# A nanobody against an XRE-family transcriptional regulator

Let's begin with a tyrosine. It sits in a loop of our target, a transcriptional regulator from [Clostridium] aminophilum with an XRE-family helix-turn-helix domain, and our starting nanobody meets it with both its framework and CDR3. Every structure and binding outcome we discuss is computed, not measured.

The target sequence: MNRELDTIGKRIRACRKDMGYSQETLAAMLYMKKTTICRYEKDEHDIPSSIIVDLAKALQTTPNYLLMGESHEDSWEEEVIRILDWIKDPAMRKLAIRQLQCIADMI

The starting nanobody: EVQLVESGGGLVQPGGSLRLSCAASGRIDSSYHKGWYRQAPGKGRELVAGIFGSRGNTGYADSVKGRFTISRDNAKNTLYLQMNSLRPEDTAVYYCAFWGAVFIGNYVINLQYWGQGTLVTVSS

Numbering runs sequentially along each chain, with no antibody scheme. That tyrosine is the target's Tyr21. The binder's framework lies along target residues 19 to 24, CDR2 covers Thr25 to Tyr31, and CDR3 reaches Val53 to Pro63 and the region around Ile81. We compare each variant with the reference, meaning the best design so far.

## 1. Gln112 to Asn

The verdict on Gln112 to Asn, in CDR3, is improved predicted binding. Both amides hydrogen-bond to the target's Gln60, the new one with a shorter side chain. Some contacts disappear elsewhere, including the bond from the binder's Asn110 to the Gln60 backbone, so contacts don't explain the gain. This variant becomes the reference.

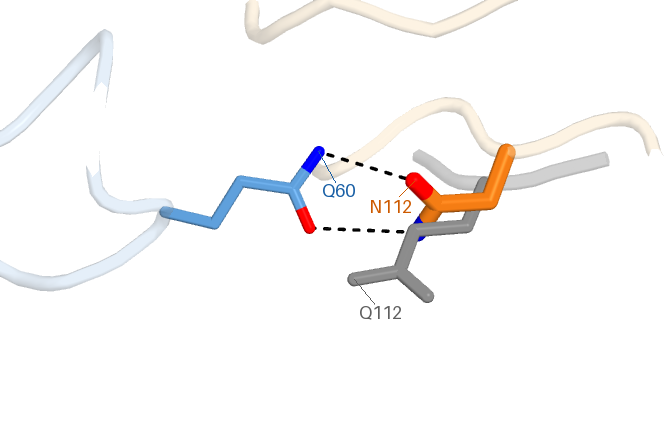
Gln112 to Asn beside Gln60, with the old side chain gray, the new one orange and target residues blue. The close-ups each come from a single predicted structure, whose polar contacts are dashed; the description keeps to bonds found in a majority of the models.

## 2. Trp99 to Asn

Judged against the reference, the CDR3 variant Trp99 to Asn has a far looser predicted hold. Tryptophan hydrogen-bonds to the target's Tyr21 and rests against it. With asparagine, the binder cannot be placed reliably. Asparagine can donate a hydrogen bond too, so the indole's size and reach probably matter. We keep tryptophan.

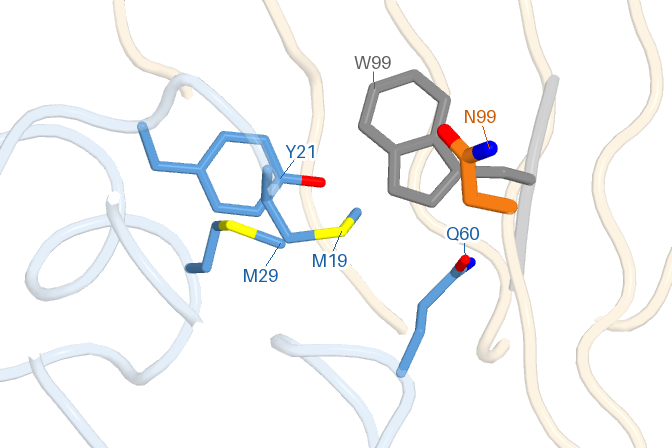
Trp99 to Asn, with the target's Met19, Tyr21, Met29 and Gln60.

## 3. Asn57 to Leu

The Asn57 to Leu variant, in CDR2, is predicted to be a worse binder than the reference. Asparagine hydrogen-bonds to the target's Tyr31 and the backbone of Ala28. Leucine, similar in size, still leans on Tyr31 but can make neither bond, which likely accounts for the loss. Asparagine stays.

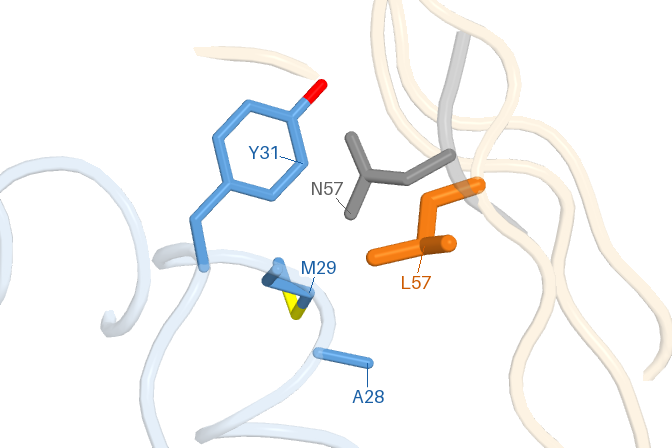
Asn57 to Leu, with the target's Ala28, Met29 and Tyr31.

## 4. Ile109 to Val

The binder bearing Ile109 to Val performs like the reference in the prediction. This CDR3 side chain loses a carbon and trades contact with the target's Ile81 for contact with Arg82. The exchange appears even, and the reference stands.

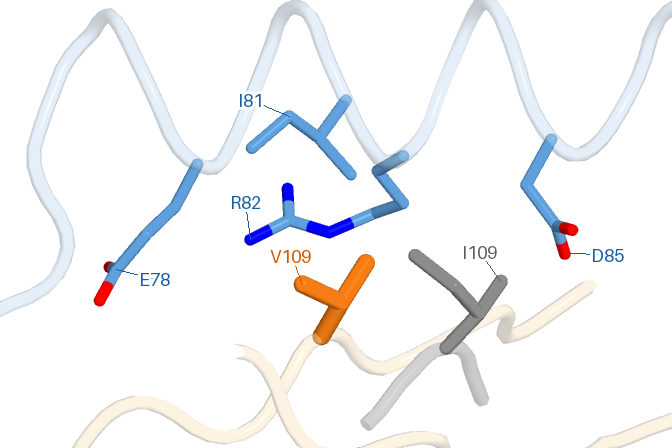
Ile109 to Val, with the target's Glu78, Ile81, Arg82 and Asp85.

## 5. Gly59 to Ser and Phe103 to Tyr

Swap in Gly59 to Ser in CDR2 and Phe103 to Tyr in CDR3, and we expect a much weaker binder. Glycine only grazes the target's Thr25 and Ala28, whereas serine hydrogen-bonds to Thr25. Tyrosine keeps phenylalanine's contact with the target's Lys57 but loses Val53.

Although the binder's Asn110 regains its bond to Gln60, its Tyr37, Leu47 and Gly100 lose backbone hydrogen bonds with the target's Met19, Gly20 and Gln60, respectively. Either added hydroxyl might nudge the binder out of register; we cannot tell which. Neither mutation is kept.

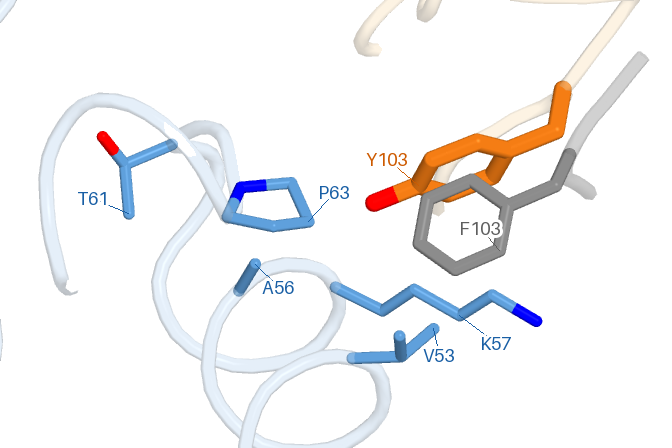
Phe103 to Tyr, with the target's Val53, Ala56, Lys57, Thr61 and Pro63.

## 6. Ile109 to Leu

For Ile109 to Leu, the computed verdict is essentially unchanged binding. Like valine, leucine shifts from the target's Ile81 to Arg82. This CDR3 position seems indifferent to the exact shape of an aliphatic side chain. We retain isoleucine.

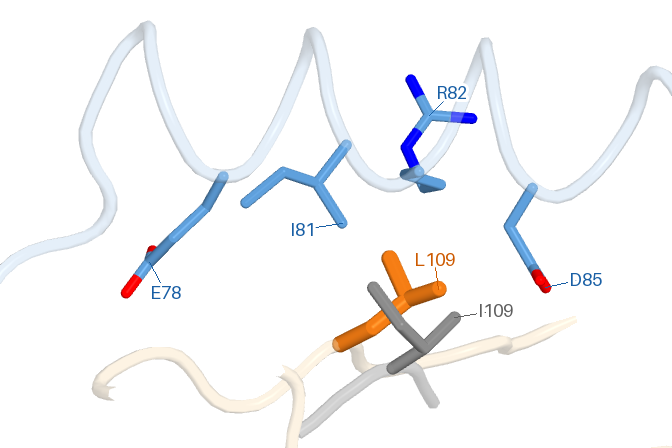
Ile109 to Leu, with the target's Glu78, Ile81, Arg82 and Asp85.

## 7. Val108 to His

With Val108 to His in CDR3, the modelled hold is neither firmer nor looser than the reference's. Valine skims the target's Thr61 and Thr62, and histidine skims Thr62 and Glu78. The larger, more polar ring apparently finds no close fit, and we leave it behind.

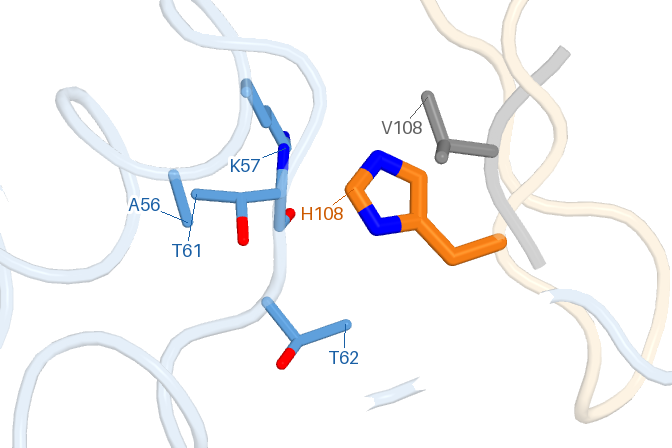
Val108 to His, with the target's Ala56, Lys57, Thr61 and Thr62.

## 8. Trp99 to Asn and Phe103 to Gln

The variant combining Trp99 to Asn and Phe103 to Gln is predicted to be a far worse binder. CDR3 gives up the rings that meet the target's Tyr21, Val53 and Lys57, and no dependable pose emerges. Asn99 alone already does this, so we learn little about Gln103. Both are dropped.

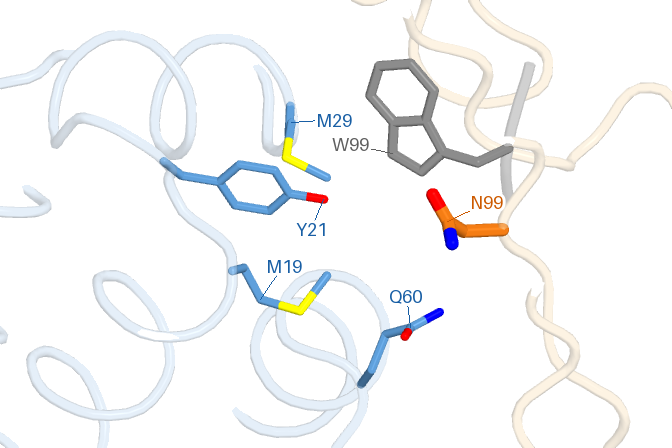
Trp99 to Asn in the double variant, with the target's Met19, Tyr21, Met29 and Gln60.

## 9. Tyr107 to Pro

The binder bearing Tyr107 to Pro is computed to perform about like the reference. Tyrosine spreads across the target's His72, Glu77, Glu78 and Ile81, while proline reaches only Glu78. That broad CDR3 contact may contribute less than its size suggests. The reference stays as it is.

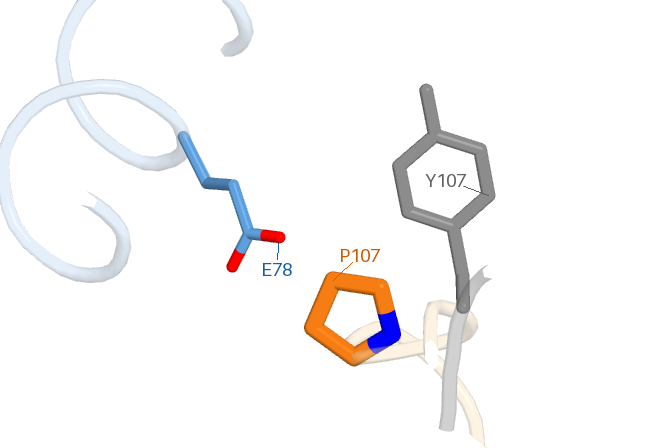
Tyr107 to Pro near the target's Glu78, with the old binder laid onto the new pose.

## 10. Ala101 to Pro

Swap in Ala101 to Pro, also in CDR3, and the predicted binding weakens. Both residues touch the target's Lys57. The binder even gains a hydrogen bond from Asn106 to the target's Asn64, and its Val108 settles against Thr61. Contacts don't explain the loss; perhaps proline's restricted backbone suits this part of the loop poorly. We keep alanine.

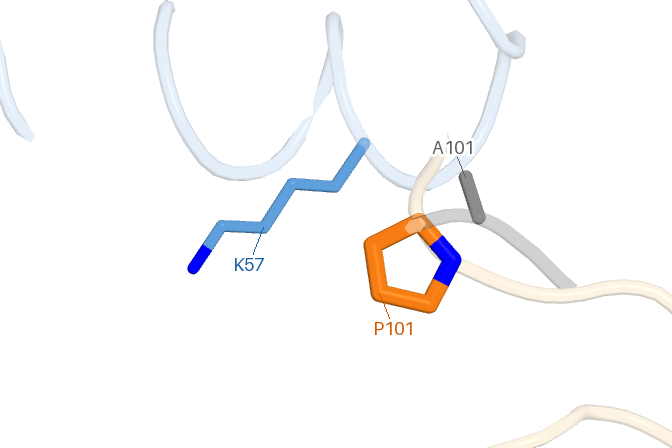
Ala101 to Pro beside the target's Lys57.

## 11. Val108 to Ile

The verdict on Val108 to Ile is improved binding, as modelled. Where valine merely brushes the target's Thr61 and Thr62, isoleucine nestles against both and against Gln60. Its extra carbon plausibly fills a gap in a way that histidine's flat, polar ring does not.

Elsewhere, the binder's Asp62 gains a salt bridge to the target's Lys34, and its Tyr107 loses contact with the target's Glu77. This is our new reference, carrying Ile108 and Asn112.

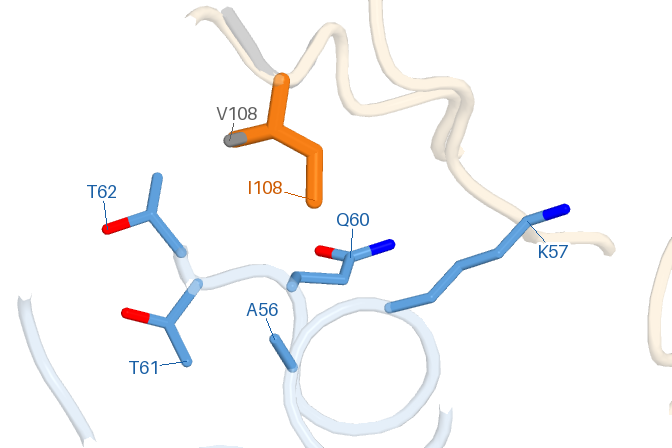
Val108 to Ile, with the target's Ala56, Lys57, Gln60, Thr61 and Thr62.

## 12. Asn106 to Asp

Against that reference, Asn106 to Asp leaves the predicted hold about the same. Asparagine lies at the edge of the target's Thr62, and aspartate lightly touches Thr62 and His72, while the binder's Tyr107 recovers Glu77. This CDR3 position seems too peripheral for the added charge to matter. Asparagine remains.

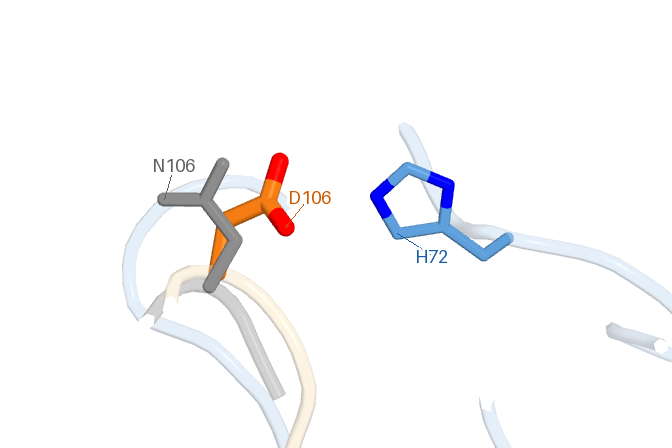
Asn106 to Asp near the target's His72.

## 13. Phe52 to Met and Trp99 to Met

The variant with Phe52 to Met and Trp99 to Met is expected to be a far worse binder. In the reference, CDR2's Phe52 covers the target's Ala28 and Met29, and Trp99 engages Tyr21. With flexible methionines replacing both rings, the pose is uncertain. Losing tryptophan could be enough, so Met52 cannot be judged separately. We keep neither.

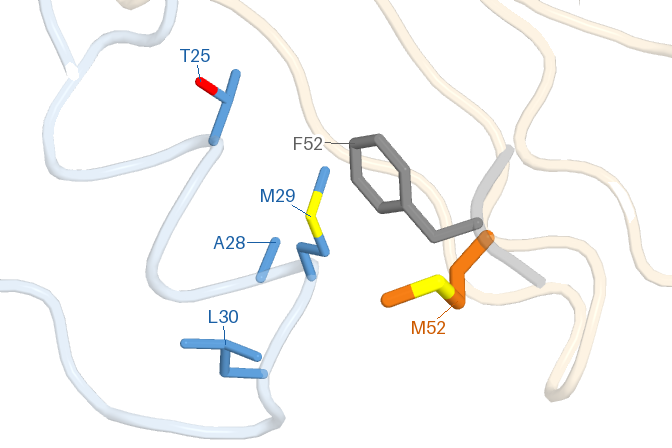
Phe52 to Met near the target's Thr25, Ala28, Met29 and Leu30, with the variant laid onto the earlier design's pose.

## 14. Thr58 to Ile

The binder bearing Thr58 to Ile in CDR2 roughly matches the reference in the prediction. Either residue makes only glancing contact with the target's Ala28, which may explain the tolerance. The binder's Asn57 gains a hydrogen bond to the target's Met29 backbone, while Trp99 loses its packing against Tyr21. Threonine stays.

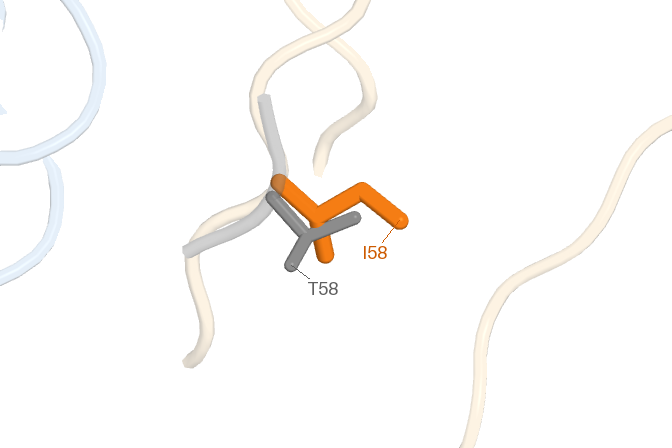
Thr58 to Ile, with no target residue close enough to be drawn.

## 15. Trp99 to Leu and Tyr107 to Arg

Swap in Trp99 to Leu and Tyr107 to Arg, and predicted binding ends up far weaker. Leucine cannot make tryptophan's hydrogen bond to the target's Tyr21. Arginine might suit the acidic neighborhood where tyrosine touches Glu78 and Ile81, but there is no trustworthy pose to inspect. Since position 107 tolerates proline, losing tryptophan is the likelier cause, though this pair doesn't isolate it. Both are discarded.

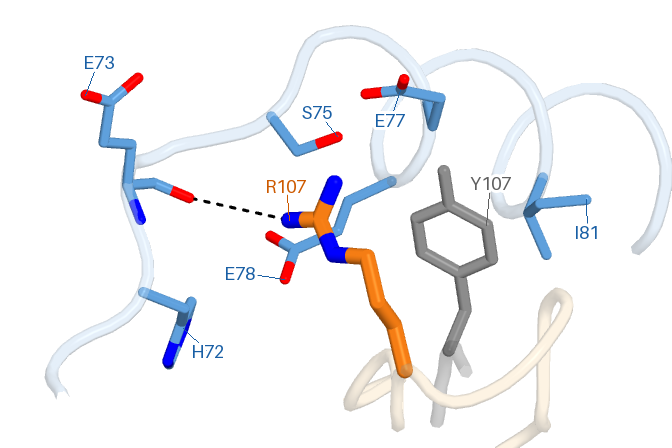
Tyr107 to Arg, with target residues including His72, Glu77, Glu78 and Ile81.

## 16. Gly100 to Lys and Leu111 to Val

For Gly100 to Lys with Leu111 to Val, both in CDR3, the predicted verdict is improved binding. Glycine's backbone hydrogen bond to the target's Gln60 gives way to a faint contact from lysine. Leucine grazes Gln60 and Asp85, and valine only Gln60.

Elsewhere, the binder's Leu47 gains contact with the target's Thr25 and Phe103 with Val53, while Ile108 loses Thr62. The binder may be settling differently, but the local contacts don't explain the gain, and neither mutation can claim it alone. Both go forward.

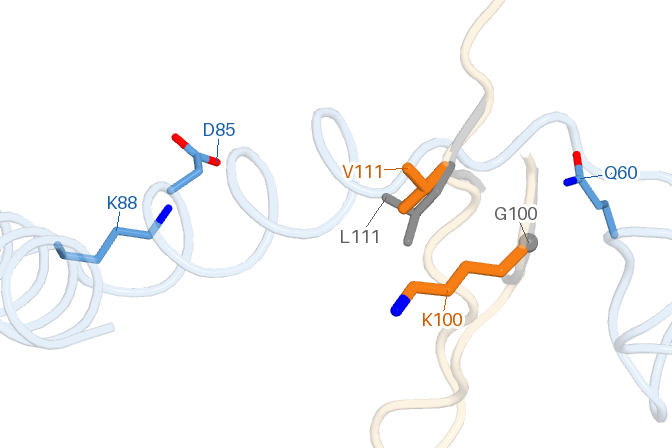
Leu111 to Val and Gly100 to Lys, with the target's Gln60, Asp85 and Lys88.

## What this target wants

That last variant is our best overall, with a confidently modelled interface and far better predicted binding than the start. It carries Lys100, Ile108, Val111 and Asn112.

The final nanobody: EVQLVESGGGLVQPGGSLRLSCAASGRIDSSYHKGWYRQAPGKGRELVAGIFGSRGNTGYADSVKGRFTISRDNAKNTLYLQMNSLRPEDTAVYYCAFWKAVFIGNYIINVNYWGQGTLVTVSS

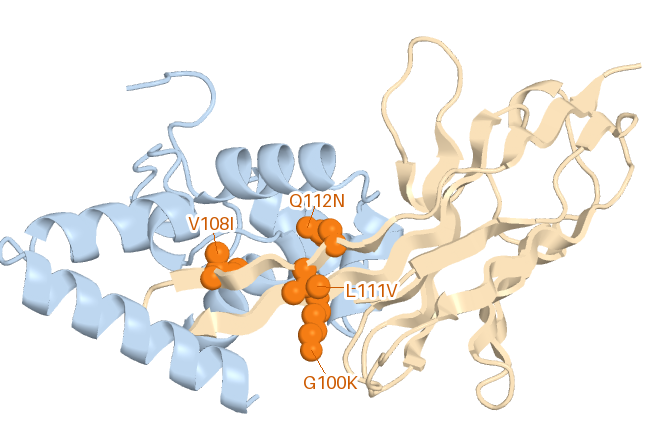
The final complex, with the target pale blue, the binder pale orange and side chains that differ from the start as orange spheres.

Above all, the predictions favor tryptophan at binder position 99, hydrogen-bonded to the target's Tyr21. Every variant lacking it loses a reliable pose. They also favor asparagine at 57 for the target's Ala28 backbone, the shorter amide at 112 for Gln60, and isoleucine at 108 against Gln60 and Thr61. Lys100 and Val111 are supported only as a pair.

The binder's Phe52 and Phe103 cover the target's Ala28–Met29 and Val53–Pro63 patches. Keeping those rings is prudent, although neither is tested alone. The modelled framework contributes too: Tyr37 and Leu47 bond to the target's backbone at Met19 and Gly20, while Asp62 and Lys65 form salt bridges with Lys34 and Glu24.

Binder positions 58, 106, 107 and 109 tolerate the single mutations tried, without gain. The predictions argue against replacing Trp99, against leucine at 57 or proline at 101, and against combining Ser59 with Tyr103.